A binder to this site on the MoaD/ThiS family protein from Thermoprotei has to solve a mixed chemical problem. Prolines, aromatic rings and a methionine offer nonpolar surface to cover, but they lie among hydroxyl and charged groups, which are costly to shield from water unless they receive new partners.

The target sequence is: MRLELITPTTGRVVKEVVLKGTVKLSDVVDAVFNELGVKMRYSDLEPYYLVVINGKQLEEGVRWDIIYLDDDDYVVIIPFASGG

The starting design, an 89-residue minibinder, is: SVREKLLELLREVRERFGEDSPPFRFVRISIEQILESSDLRDERDFIRMERPYLMEMVRERGELSPEDIEVLERFIDRLERLLEEKMAQ

The predicted pose of the binder on its target:
Amino acid sequence: MRLELITPTTGRVVKEVVLKGTVKLSDVVDAVFNELGVKMRYSDLEPYYLVVINGKQLEEGVRWDIIYLDDDDYVVIIPFASGG
Amino acid sequence: SVREKLLELLREVRERFGEDSPPFRFVRISIEQILESSDLRDERDFIRMERPYLMEMVRERGELSPEDIEVLERFIDRLERLLEEKMAQ
């Protein structure tokens, strides 16, 4: 799967992640942070970030630990500028 | 204008730390988000949350002197003050 992540701390990160079966969004994000040597966790981003999976925006407030990804998914995680 | 002050800050960060540096990247992305945001309170909370992680990363890498760390803190303080100024408009 492909993950694009943009944070002030990490900058723009584009990673190809090989998944065997389905994996939680939260676990993929934490694995990427660990690979980068950054001590952030998915839960730090969750209140502030917009998630787009295969071009479809994830609804605000949906927990990332119940979202499952497969190896064909393309995920974009960017700062959520509007909360409303 | 606050936009002009933000761009001036970005130039100063570039001159001190370089375009390929974590400090420049942090400030640039933060400014872009501030200028694009419809809710500056979210951006303020976001920057405050991210700031400790940046500082931990730069300290752990050991690439910045204590003086550079102090300068970076002052740049981020200025970023936050400019955000507050924009919120007041």

All structures and changes in binding described here come from prediction, not measurement. Each round tests one substitution against the parent sequence, meaning the best design up to that point.

## Round 1: S30N

S30N, in helix 2 of the binder, is predicted to be damaging. Ser30 only grazes target Pro8. Asparagine may be too large for the space, but the variant cannot be placed reliably on the target, so this remains a conjecture.

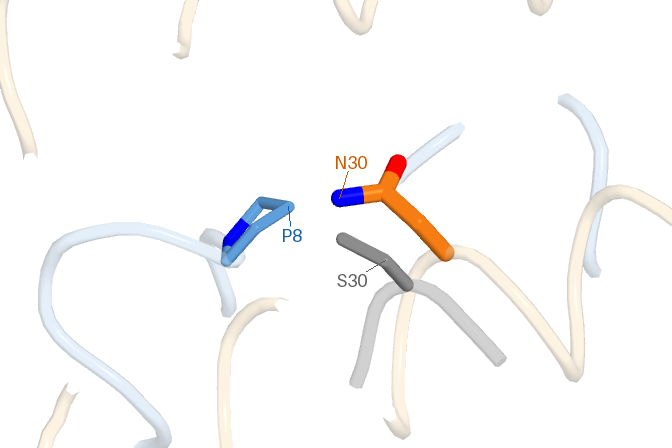
S30N beside target Pro8, with the old side chain in gray, the new one in orange and target residues in blue. These views use one predicted model apiece and draw its polar contacts as dashes; the description keeps to bonds found in a majority of the models.

## Round 2: M57H

M57H, in helix 3, is inferior by the score. Met57 makes marginal contact with target Thr9. Histidine replaces a flexible nonpolar chain with a polar ring, but without a dependable model of the complex the cause stays open.

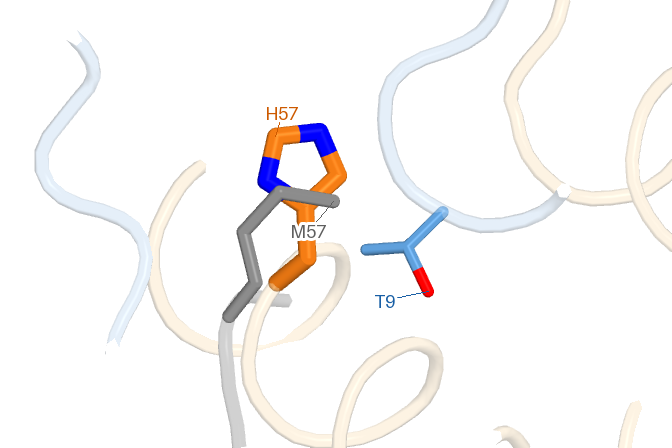
M57H shown with target Thr9.

## Round 3: M49E

M49E, in helix 3, is expected to reduce affinity. Met49 lies against target Asp44 and Tyr48, so glutamate would bring one negative charge near another. Repulsion is plausible, although the variant's binding geometry is uncertain. The starting design remains the parent sequence.

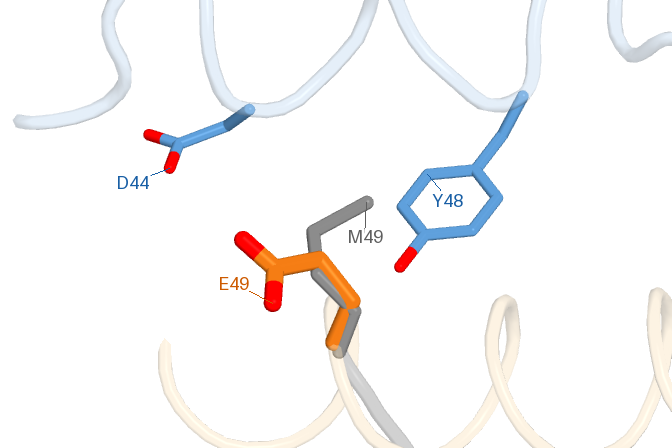
M49E shown with target Asp44 and Tyr48.

## Round 4: F46M

F46M, in helix 3, is computed to be highly favorable and is carried forward. Methionine meets the same target residues as phenylalanine: Pro8, Tyr48, Tyr49 and Pro79. Nearby, binder Met49 gains contact with target Met40. A flexible chain may fit among these rings better than a rigid ring does, allowing the neighboring turn of helix to settle.

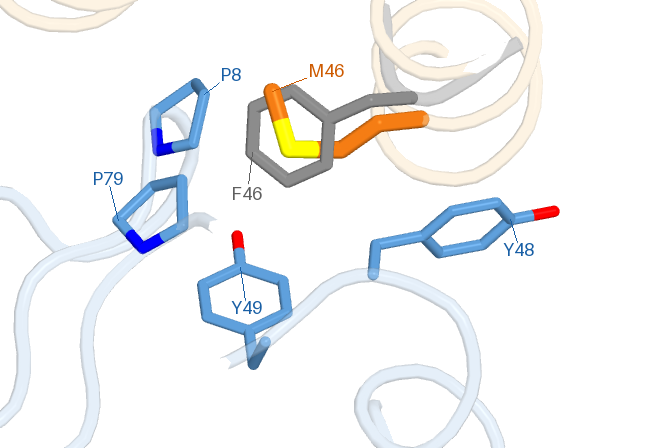
F46M among target Pro8, Tyr48, Tyr49 and Pro79.

## Round 5: E36T

E36T, in helix 2, is predicted to be tolerated without benefit and is not kept. Glu36 brushes target Ala81 and Ser82, and threonine brushes only Ala81. Neither appears engaged enough to matter much.

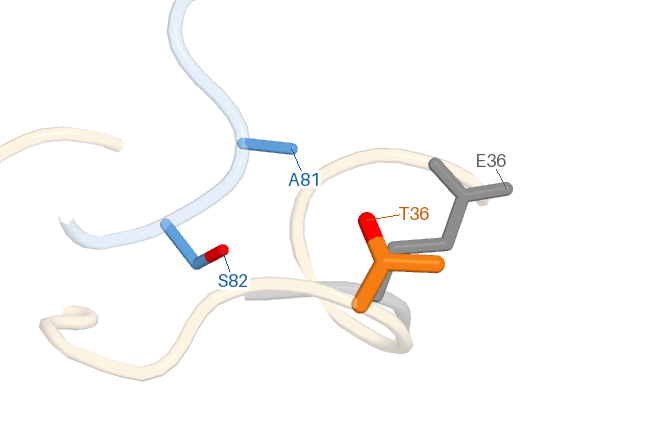
E36T near target Ala81 and Ser82.

## Round 6: Y53L

Y53L, in helix 3, is expected to reduce affinity sharply. Tyr53 rests against target Lys39, Met40 and Asp44 and hydrogen bonds to the aspartate. Leucine retains only the Met40 contact, while binder Met49 loses its own contact with that residue. Hydrophobicity alone seems a poor replacement for a broad ring tipped with a hydroxyl.

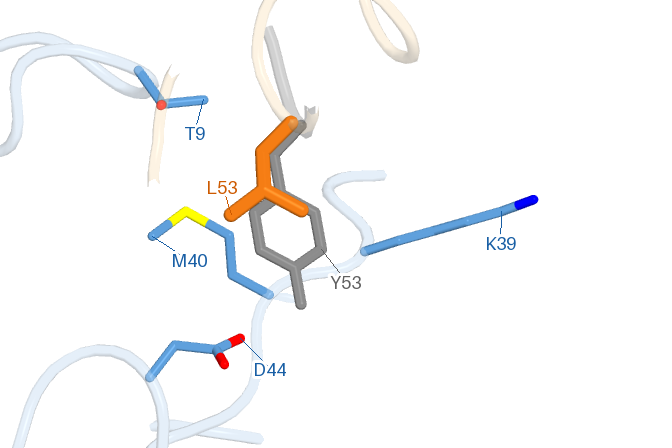
Y53L with target Thr9, Lys39, Met40 and Asp44.

## Round 7: Q33N

Q33N, in helix 2, is computed to be unfavorable. In the parent sequence, Gln33 contacts target Pro79 and Ala81 and hydrogen bonds to the backbone and side chain of Ser82. Asparagine keeps only Pro79. It carries the same amide on a chain one methylene shorter, which suggests that reach is the issue.

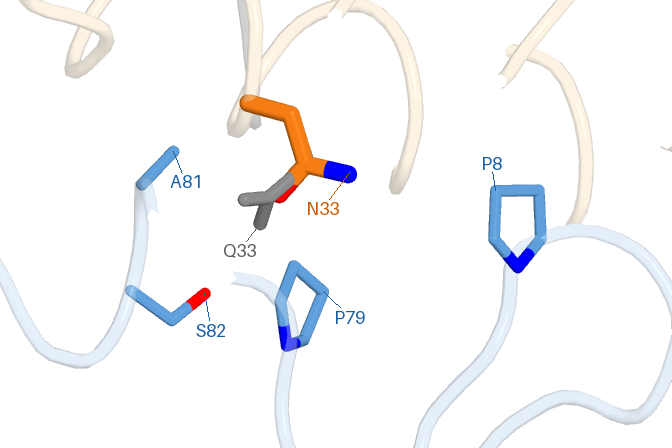
Q33N with target Pro8, Pro79, Ala81 and Ser82.

## Round 8: Y53S

Y53S is far inferior by the score. Serine touches target Met40 and hydrogen bonds to the backbone of Lys39, but gives up tyrosine's packing against Lys39 and all its interactions with Asp44. Taken with leucine, this implies that the position needs both size and a polar tip that reaches the aspartate.

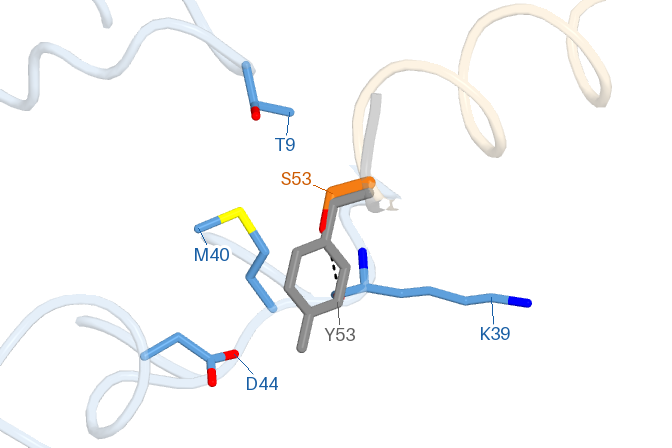
Y53S with target Thr9, Lys39, Met40 and Asp44.

## Round 9: D42R

D42R, in helix 3, is expected to enhance affinity and joins the parent sequence. Asp42 scarcely reaches target Tyr48, whereas arginine lies against Tyr48 and Phe80 and forms a salt bridge with target Glu60. Length and charge probably both help, since arginine can cover aromatic surface while pairing with a carboxylate.

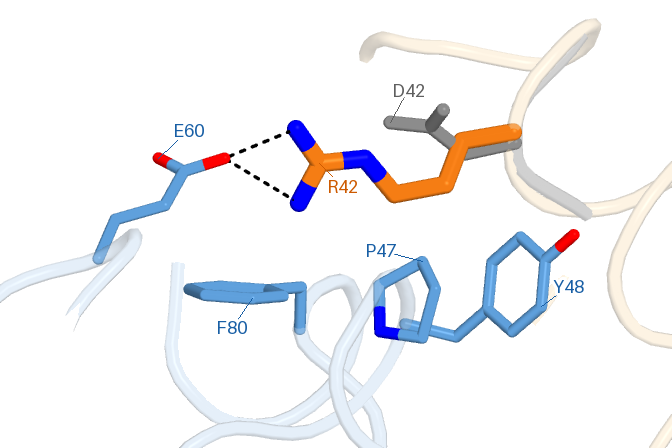
D42R with target Pro47, Tyr48, Glu60 and Phe80.

## Round 10: E43V

E43V, at the adjacent position, is predicted to be advantageous and is retained. Glu43 skims target Ala81, while valine sets a compact nonpolar group against target Phe80. Binder Ser37 also meets Phe80, and binder Gln33 and Arg42 gain hydrogen bonds to the target backbone at Ala81 and Pro47, respectively. Binder Met46 loses contact with target Pro8 and Pro79, a cost that the gains apparently outweigh.

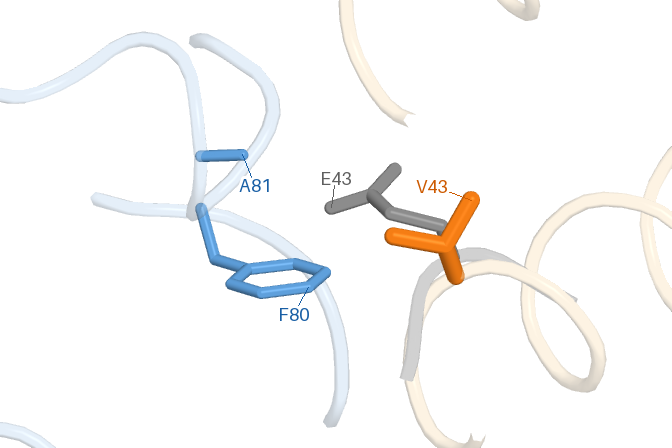
E43V beside target Phe80 and Ala81.

## Round 11: E50L

E50L, in helix 3, is predicted to be severely damaging. Glu50 touches target Pro8 and hydrogen bonds to the Thr9 backbone and the hydroxyls of Thr9 and Tyr49. Leucine contacts target Pro8 and Met40, and its backbone bonds to Thr9, but its side chain cannot satisfy a polar group. Among other shifts, binder Gln33 loses hydrogen bonds to target Ala81 and Ser82. The added packing seems insufficient to pay for these losses.

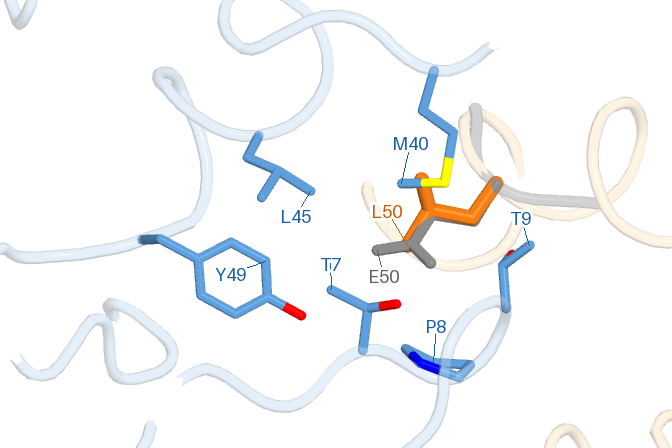
E50L with target Thr7, Pro8, Thr9, Met40, Leu45 and Tyr49.

## Round 12: E60D

E60D, in helix 3 of the binder, is computed to be neutral, and the parent sequence stands. The shorter aspartate loses the salt bridge to target Lys39, while the backbone of binder Glu50 gains a hydrogen bond to target Thr9. Either the two changes offset each other or the ion pair contributes little.

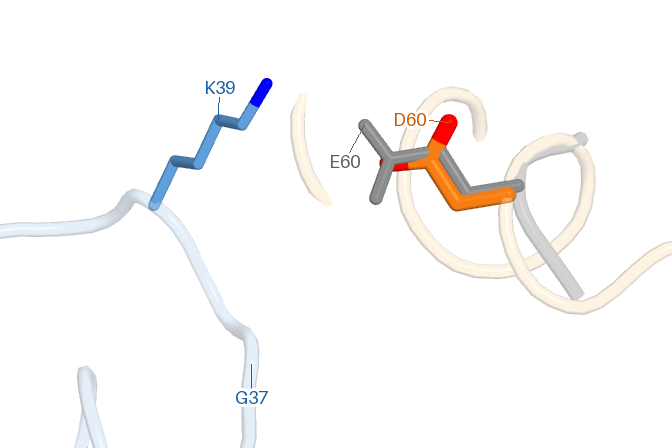
E60D near target Gly37 and Lys39.

## Round 13: E50H

E50H is about equal to the parent sequence by the score and is not adopted. Histidine contacts target Thr7, Pro8 and Met40 and, unlike leucine, preserves side-chain hydrogen bonds to Thr9 and Tyr49. Comparing glutamate, leucine and histidine suggests that hydrogen bonding matters here more than negative charge.

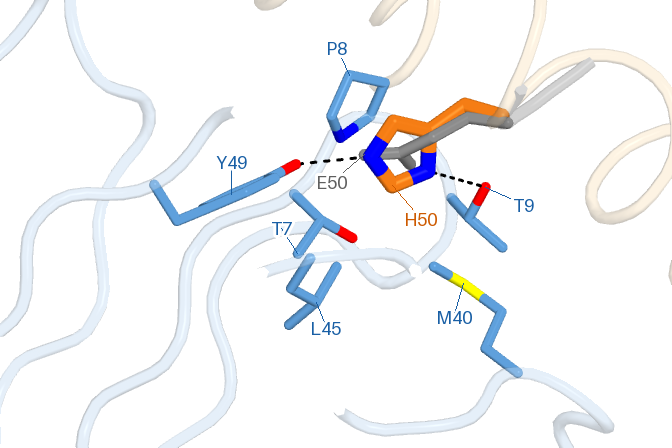
E50H with target Thr7, Pro8, Thr9, Met40, Leu45 and Tyr49.

## Round 14: S30Y

S30Y is expected to reduce affinity. Tyrosine covers target Pro8 more fully than serine, binder Arg25 gains hydrogen bonds to the target backbone, and binder Met46 regains target Pro79, although binder Ile29 loses target Thr7. These contacts do not readily explain the result. With asparagine also unfavorable, the position may prefer a small residue.

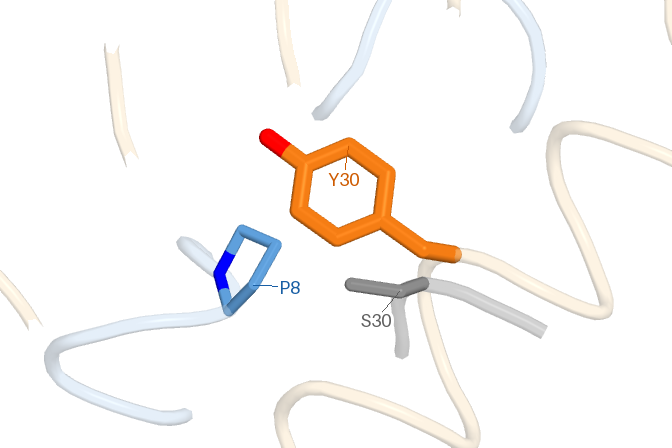
S30Y beside target Pro8.

## Round 15: E56Q

E56Q, in helix 3, is expected to leave affinity essentially unchanged and is not kept. Glutamine maintains glutamate's packing against target Lys39 but cannot form its salt bridge. As in round 12, a single ion pair with this lysine appears dispensable, perhaps because water competes for the charges.

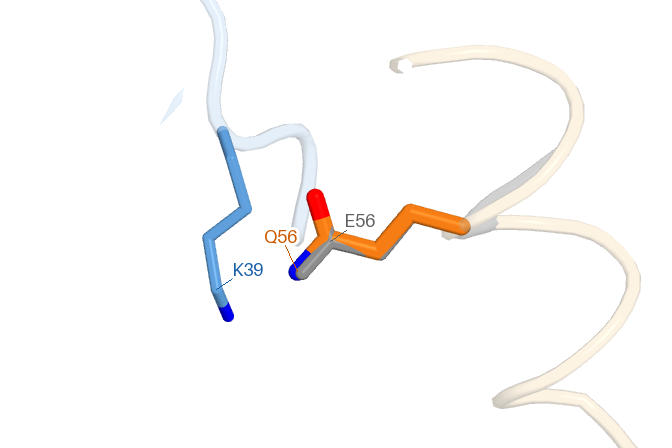
E56Q beside target Lys39.

## Round 16: D45W

D45W, in helix 3, is computed to be strongly unfavorable. Both side chains contact target Tyr48, but with tryptophan present, binder Arg42 loses its Tyr48 contact and its hydrogen bond to target Pro47. Binder Gln33 also loses a bond to target Ser82. The bulky indole probably displaces its neighbors, at a cost that binder Met46 does not repay by regaining target Pro8 and Pro79.

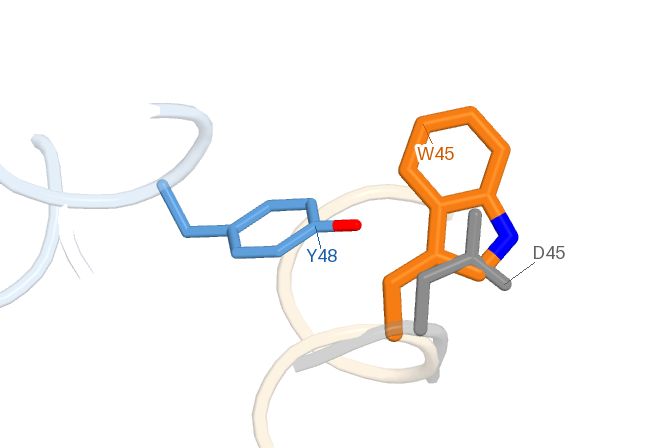
D45W beside target Tyr48.

## Round 17: I29M

I29M, in helix 2, is predicted to be tolerated with no advantage, so isoleucine stays. Both residues lie against target Thr7 and Pro8, and methionine also reaches Ile6. The cost of ordering a more flexible chain may cancel that extra contact.

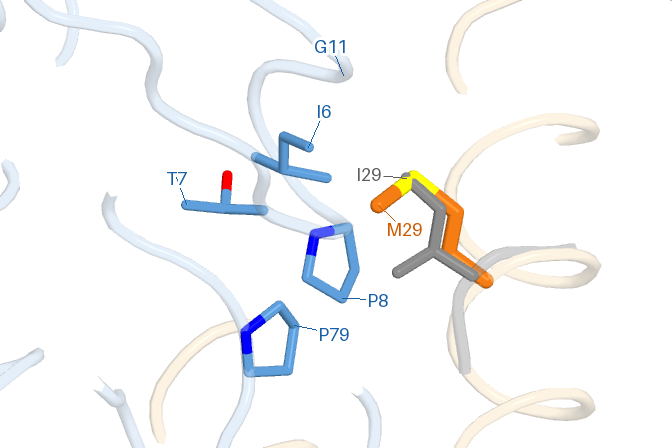
I29M with target Ile6, Thr7, Pro8, Gly11 and Pro79.

## What the target wants from a binder

The best design of the series is F46M/D42R/E43V, which is far superior to the start by the score and has a confidently predicted interface.

Its sequence is: SVREKLLELLREVRERFGEDSPPFRFVRISIEQILESSDLRRVRDMIRMERPYLMEMVRERGELSPEDIEVLERFIDRLERLLEEKMAQ

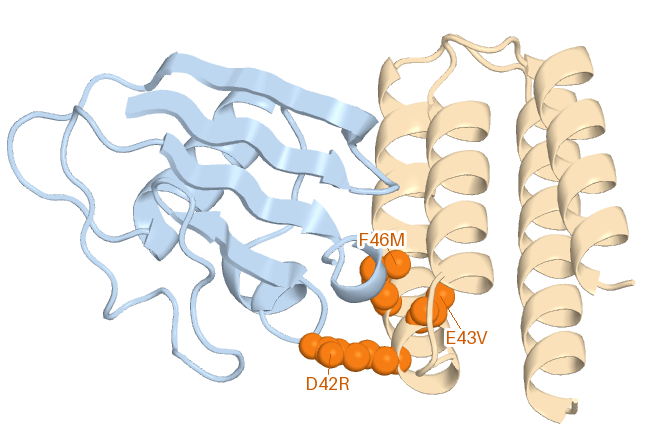
The whole final complex, with the target in pale blue, the binder in pale orange and the F46M/D42R/E43V side chains as orange spheres.

The predictions favor an interface carried mainly by helix 3 of the binder. Against the target's aromatic residues, they prefer flexible methionine at position 46, compact nonpolar valine at 43, and arginine at 42, which also reaches target Glu60. Farther along, they favor methionine over an acid at 49, a hydrogen-bonding side chain at 50 for target Thr9 and Tyr49, and tyrosine at 53 to span target Lys39, Met40 and Asp44. On helix 2, position 33 does better with an amide long enough to reach target Ala81 and Ser82.

Binder positions 29, 36, 56 and 60 are predicted to accept the substitutions tried. The changes to avoid, by the same predictions, are enlarging Ser30, shortening Gln33 or Tyr53, making position 50 nonpolar, and placing tryptophan at 45 or histidine at 57. Added packing appears to help most when it leaves the existing hydrogen bonds intact.